Researcher: The target is a transcriptional repressor from a Chloroflexota bacterium.

Target sequence: MSIRSASRGSNLSRADWMLRRLADSGERMTEPREIVVRALSAETGVINPEALSYDLHPRGVGRATVYRTLDLLERYGMLTRVHVEGCHGYTLCDEGHHHHLLCSACGRVVPVDATGVEAEILRLAEQLKFRVDTHTLEFAGLCQACQKKTR

Starting minibinder: SIKKEIKAIKEILKALAGLSEDQIKALNSGDYSILEEVIKALEAKGKKEAANFFSDFLDKYDDPSGNLSKLINALEKKAKELEAEAAA

Modelled complex:
Amino acid sequence: MSIRSASRGSNLSRADWMLRRLADSGERMTEPREIVVRALSAETGVINPEALSYDLHPRGVGRATVYRTLDLLERYGMLTRVHVEGCHGYTLCDEGHHHHLLCSACGRVVPVDATGVEAEILRLAEQLKFRVDTHTLEFAGLCQACQKKTR
Amino acid sequence: SIKKEIKAIKEILKALAGLSEDQIKALNSGDYSILEEVIKALEAKGKKEAANFFSDFLDKYDDPSGNLSKLINALEKKAKELEAEAAA
Repeated sequence: MSIRSASRGSNLSRADWMLRRLADSGERMTEPREIVVRALSAETGVINPEALSYDLHPRGVGRATVYRTLDLLERYGMLTRVHVEGCHGYTLCDEGHHHHLLCSACGRVVPVDATGVEAEILRLAEQLKFRVDTHTLEFAGLCQACQKKTR
Repeated sequence: SIKKEIKAIKEILKALAGLSEDQIKALNSGDYSILEEVIKALEAKGKKEAANFFSDFLDKYDDPSGNLSKLINALEKKAKELEAEAAA
């Protein structure tokens, strides 16, 4: 149940911010798309598109809309793909944290501020006279807890 | 109206038939942004009713495969249902 009359305590929720950004970019806003954005904004780990689609099906959200919405959010930088061995999906991008460490054992996702690393790589590329058009920076490994389980 | 919906489906099918081999491969591999591009292309050509119909259709489209041929078949089936309804 949505309790919109109750105080939210802040200006914008993550979902409200994402929806506003899509709308400000001229994207179509439909009720099913809003349902997708609100559901995924509460995720704390890797977002599995098939699982999300299954969970939202009873709410009248078609599979195509789930995938289309995830692709849009990634295009606008609000999600990033996770393409490491054994993991497929997306992670939410918080303000200033567009890259993540993924624990391949438990699925824990830790945001990483990679701006310093990215700046250094771009500086190196400039020294080599290379124009950088895109980059991908993904990390997978084991969190401390999973390392302690002796693997 | 039913006739407008049938016309919308025909415009959508025409747009899907115009997809390149690379776009079809991307869509069949799970790149659903191709469908957003189709909707935007329909809008850019002034086919707003077709774009709106396609967006609404996809909002309830539940085929897990993502296969272009199955999407085309579903649209054709919908058009035939509407044609039969209009003839009644």

Modeller: All structures and outcomes here are computed predictions, and none has been measured.

Researcher: What happens with E36N/G66K in the binder?

Modeller: E36, in helix 3, forms salt bridges with target R33 and R68 and rests against L72, while loop residue G66 has no steady contact. Predicted binding is reduced, and the binder cannot be placed reliably. Asparagine lacks the charge to pair with those arginines, which may explain it.

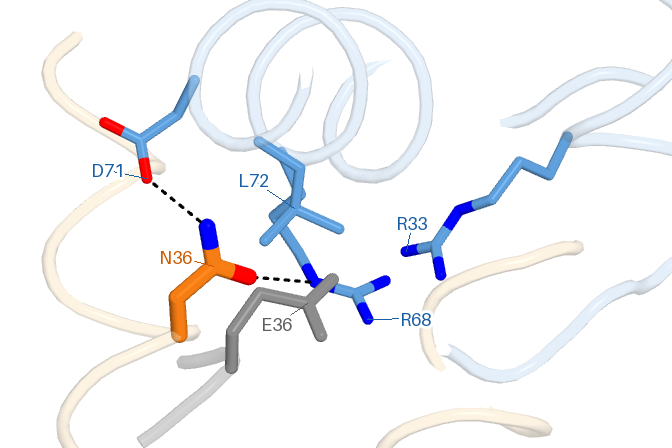
E36N with target R33, R68, D71 and L72, showing the old side chain in gray, the new one in orange and target residues in blue. Dashes in these pictures mark polar contacts in a single prediction; only those that persist from model to model count as bonds in the text.

Researcher: And E43W/L58E?

Modeller: E43 pairs with target R28. L58, in helix 4, lies against target R68 and hydrogen-bonds to T65 through its backbone. The variant comes out behind in the prediction, with an uncertain pose. Losing either the salt bridge or the leucine's nonpolar surface could be responsible.

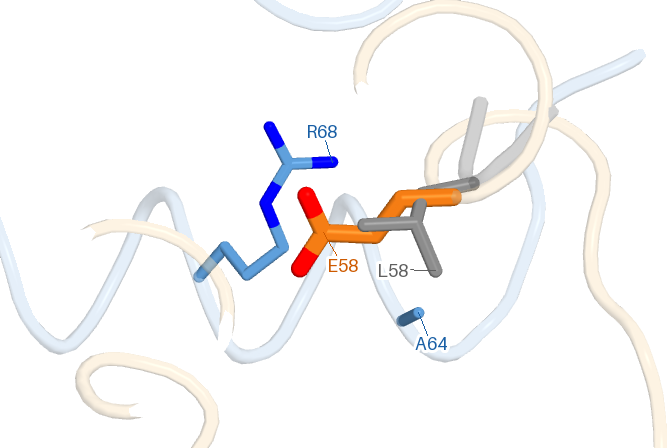
L58E laid onto the earlier design's pose, with target A64 and R68.

Researcher: What about K40L/S65Y?

Modeller: K40 makes a salt bridge with target E27, though it also sits near the positive R75. Loop residue S65 only grazes target R63. Predicted affinity falls, and no dependable arrangement emerges. Leucine cannot pair with E27, and tyrosine's bulk may add to the cost.

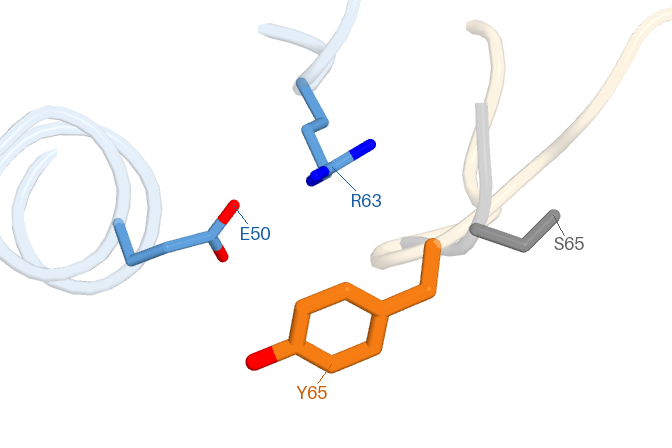
S65Y laid onto the earlier design's pose, with target E50 and R63.

Researcher: How does N52Q/S55W/K60S fare?

Modeller: In helix 4, N52 hydrogen-bonds to target R28, S55 sits against that same arginine, and K60 brushes target G60 and G62. This step underperforms in silico. The pose is too uncertain to read, but tryptophan may be too large for the space beside R28.

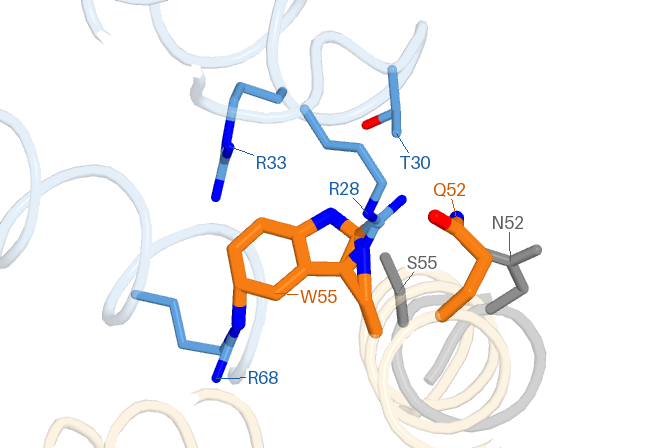
S55W and N52Q with target R28, T30, R33 and R68.

Researcher: Next is E36T/I39L/D62F.

Modeller: Besides E36 and its arginine partners, this involves I39, lightly touching target R28 and R68, and D62, hydrogen-bonded to target H57. Predicted binding is reduced, without a trustworthy pose. Position 36 again loses its charge, a plausible cause that is not tested alone.

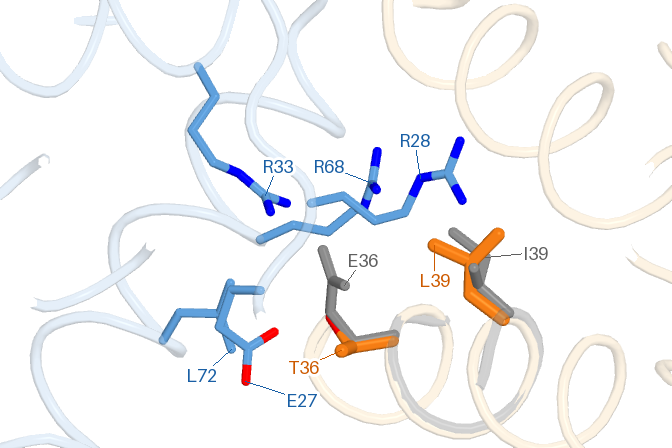
E36T and I39L laid onto the earlier design's pose, with target E27, R28, R33, R68 and L72.

Researcher: And N52R/D62Y/D63R?

Modeller: N52 and D62 hydrogen-bond to target R28 and H57 respectively, and D63 skims target R63. The design comes out behind in the prediction, and its placement is unresolved. Both new arginines would sit near target arginines, so repulsion is a reasonable guess.

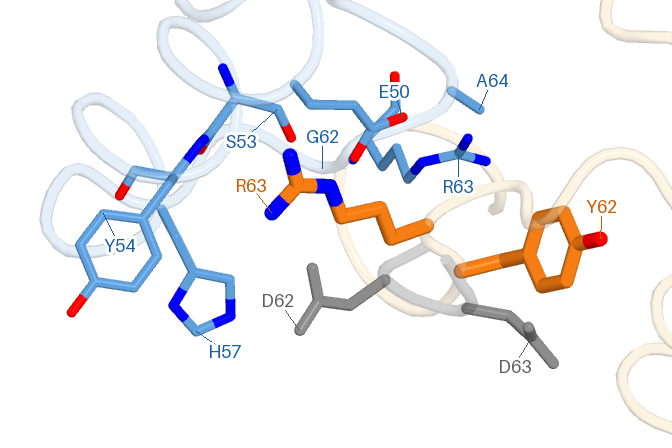
D62Y and D63R laid onto the earlier design's pose, with target E50, S53, Y54, H57, G62, R63 and A64.

Researcher: What does Y32E/D59H/P64D do?

Modeller: Y32 lies against target Y67 and R68 and hydrogen-bonds to R63. D59 hydrogen-bonds to target T30 and T65 and pairs with R68, while P64 makes a backbone hydrogen bond to target R63. Predicted affinity falls, and the binder finds no convincing position. Removing both an aromatic contact and a well-connected carboxylate probably costs too much.

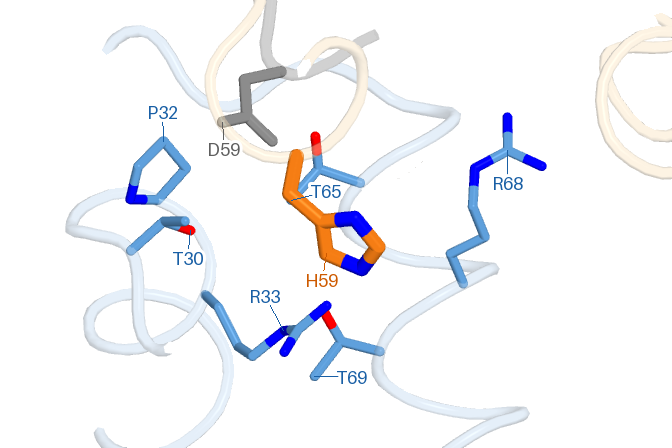
D59H with target T30, P32, R33, T65, R68 and T69.

Researcher: What about E36D/E37D/N52D?

Modeller: E36 pairs with target R33 and R68, E37 has no consistent partner, and N52 hydrogen-bonds to target R28. Predicted affinity rises sharply, making this the best design so far. D36 keeps its salt bridges, D37 gains one with target R75, and D52 now pairs with R28. Binder S33 also settles against target D71 and L72, and binder L35 against R68. Short acidic side chains seem to suit this arginine-rich face, although the credit cannot be divided among them.

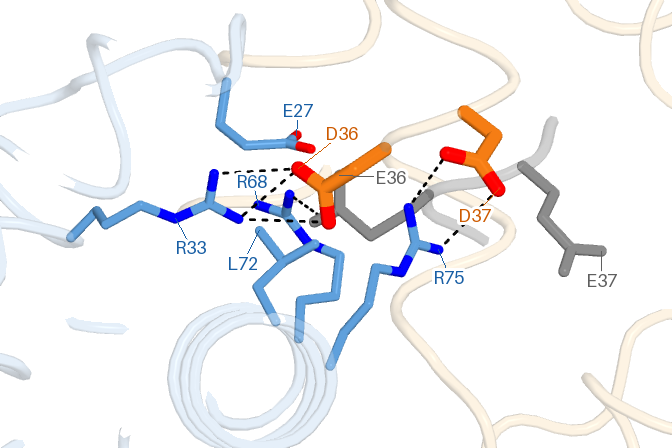
E36D and E37D with target E27, R33, R68, L72 and R75.

Researcher: Starting from that design, how does D31E/L58A/D59Y do?

Modeller: Loop residue D31 sits near the like-charged target D71. L58 leans on target R68, and D59 links target T30, T65 and R68. The variant comes out far behind in the prediction, with no reliable pose. Alanine offers R68 less surface and tyrosine cannot form the aspartate's salt bridge, so helix 4 likely loses its hold.

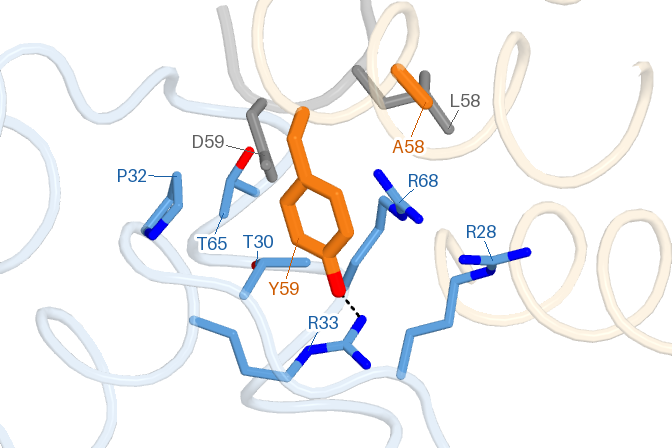
D59Y and L58A with target R28, T30, P32, R33, T65 and R68.

Researcher: And D31E/D63Q?

Modeller: D31 is close to the negative target D71, and D63 makes only glancing contact with target R63. Predicted binding is improved, and both substitutions carry forward. E31 only brushes D71, and Q63 forms a backbone hydrogen bond with target A64. Binder S33 gains hydrogen bonds to D71, while binder D62 loses one to the backbone of target R63. The longer glutamate may let its charge move away from D71. The result also suggests that the previous step's loss came from positions 58 and 59.

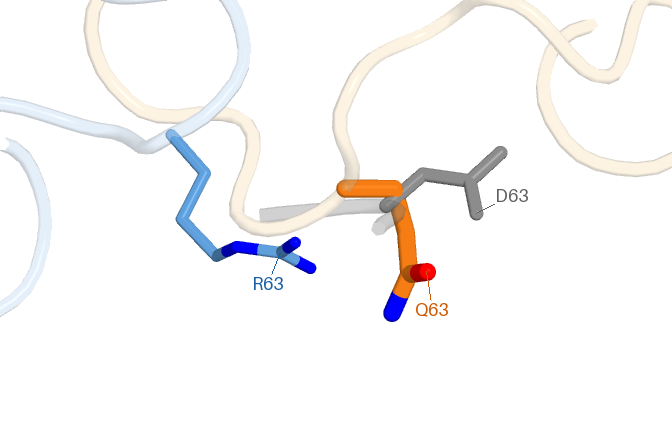
D63Q with target R63.

Researcher: What happens with Y32D/K40D/P64K?

Modeller: Y32 rests on target Y67 and R68, K40 pairs with target E27, and P64 lies against target R63 and Y67. Predicted affinity falls steeply, and the pose becomes uncertain. Each new charge could face a like one on the target: D32 near D71, D40 near E27 and K64 near R63. The rings that touched Y67 are gone too. Adding acid evidently does not help everywhere.

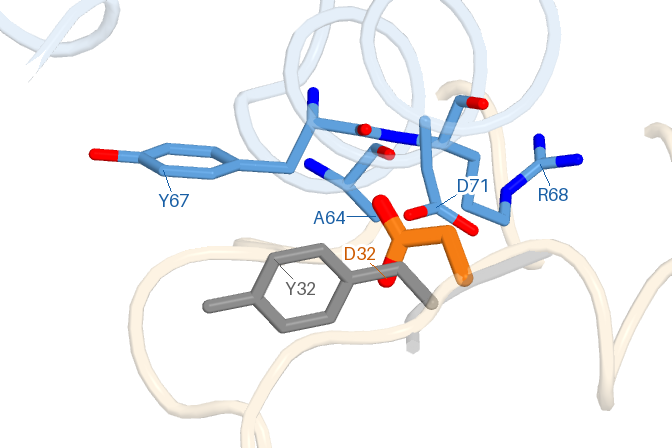
Y32D laid onto the earlier design's pose, with target A64, Y67, R68 and D71.

Researcher: How about S55T/Q63D/S65A?

Modeller: S55 touches target R28, Q63 bonds through its backbone to target A64, and S65 grazes target A64 and R68. This step outperforms in silico and becomes the best design so far. T55 adds a hydrogen bond to R28, and binder I39 now nestles against that arginine too. The restored D63 keeps the backbone bond, so glutamine is not required for it, and A65 stays peripheral. Threonine's methyl group may help orient its hydroxyl, though its effect is not isolated.

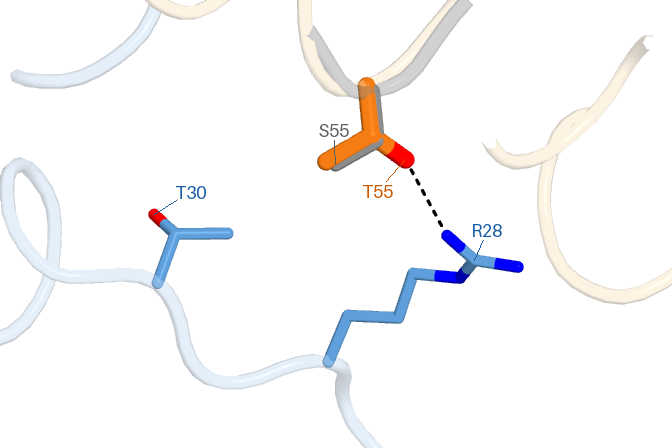
S55T with target R28 and T30.

Researcher: From there, what does Y61F/D63L/A65G do?

Modeller: In the loop, Y61 makes backbone hydrogen bonds with target R63 and A64, D63 makes one with A64, and A65 lightly touches A64. Predicted binding is reduced. F61 keeps the bond to A64 but loses the one to R63, L63 merely rests against A64, and G65 skims R63. Binder G30 also loses its backbone bond to target R81. The substitutions may shift or loosen the loop, disturbing its backbone pairing.

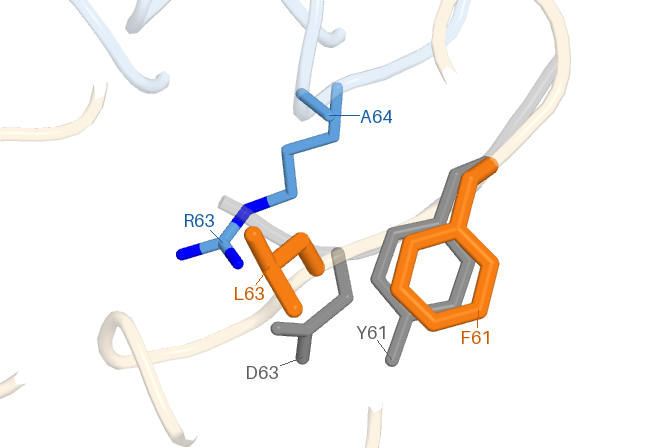
Y61F and D63L with target R63 and A64.

Researcher: And D36E/T55E/D59S?

Modeller: D36 pairs with target R33 and R68, T55 hydrogen-bonds to target R28, and D59 ties together target T30, T65 and R68. The variant underperforms by a wide margin in silico. E36 keeps the salt bridges but fits less snugly against R68, and E55 gains salt bridges with R28 and R68. S59 retains only a backbone bond to target G62, and binder L58 loses its bond to T65. The new charge pairs apparently cannot make up for losing D59's network, although lengthening residue 36 may also hurt.

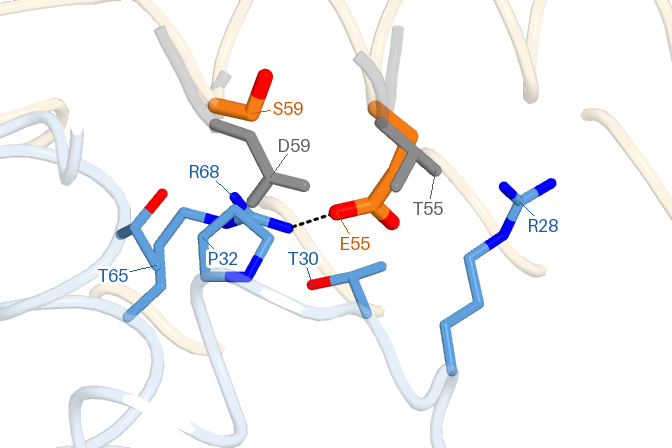
D59S and T55E with target R28, T30, P32, T65 and R68.

Researcher: What about Y32F/K40F?

Modeller: Y32 lies against target Y67 and R68, with a backbone bond to D71, and K40 pairs with target E27. Predicted affinity falls. F32 preserves the tyrosine's contacts, whereas F40 gives up E27 and just brushes target G26. The missing lysine is therefore the likelier cause, consistent with the earlier variants carrying leucine or aspartate there.

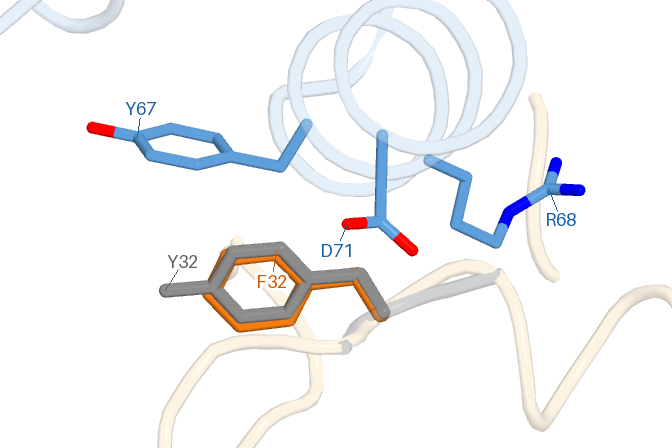
Y32F with target Y67, R68 and D71.

Researcher: How does S33T/L35E/K60M fare?

Modeller: S33 hydrogen-bonds to target D71 and R75 and fits against L72. L35 rests on target R68, and K60 grazes target G62. Predicted binding is greatly reduced. T33 loses D71 and L72, instead touching R68 and making a backbone bond to R75. E35 hardly reaches R68, and M60 has no lasting contact. Binder Y32 also comes away from target Y67 and R68, and binder G30 from target R81. A branched residue at 33, the loss of leucine at 35, or both may displace the start of helix 3.

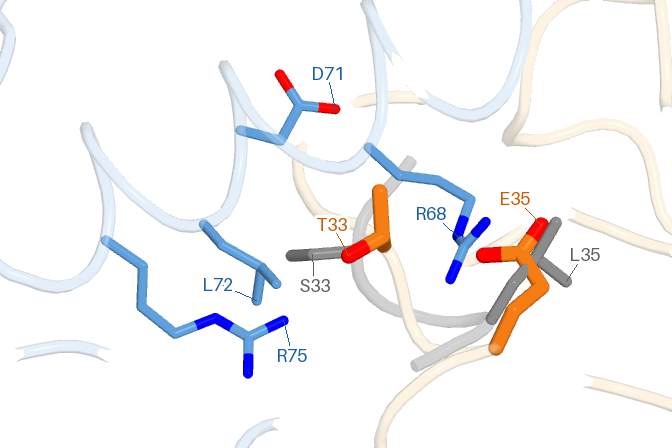
S33T and L35E with target R68, D71, L72 and R75.

Researcher: Which design is best overall?

Modeller: The one from the S55T/Q63D/S65A step, which carries D31E/E36D/E37D/N52D/S55T/S65A relative to the start. It comes out far ahead of the starting design in the prediction, with a confidently modelled interface.

Final sequence: SIKKEIKAIKEILKALAGLSEDQIKALNSGEYSILDDVIKALEAKGKKEAADFFTDFLDKYDDPAGNLSKLINALEKKAKELEAEAAA

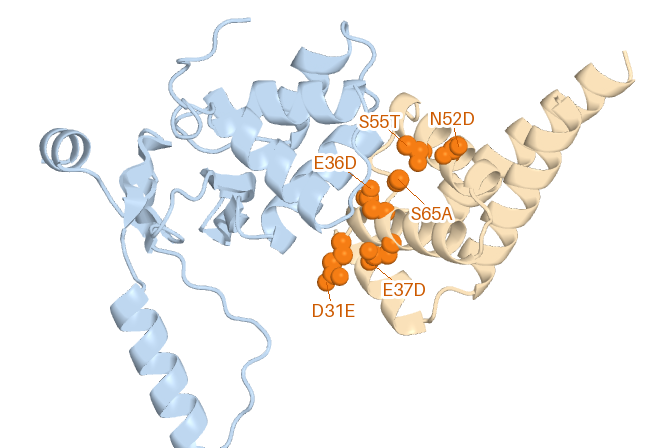
The whole final complex, with the target in pale blue, the binder in pale orange and the side chains that differ from the start as orange spheres.

Researcher: What does this target want from a binder?

Modeller: The predictions favor acids placed to meet its arginines: binder D36 for target R33 and R68, D37 for R75, E43 and D52 for R28, and D59 for R68 along with T30 and T65. Binder position 40 instead favors lysine, facing target E27.

Around those charges, they favor an aromatic ring at binder position 32 against target Y67 and R68, leucines at 35 and 58 against R68, serine at 33 beside D71 and R75, and threonine at 55 beside R28. The binder loop from 61 to 64 does best when it keeps its backbone pairing with target R63 and A64.

Because substitutions come in groups, these individual preferences are inferences. The predictions argue against neutralizing binder position 36, replacing D59 or K40, putting bulky or positive residues beside target R28, and trading close-fitting nonpolar side chains for extra acids.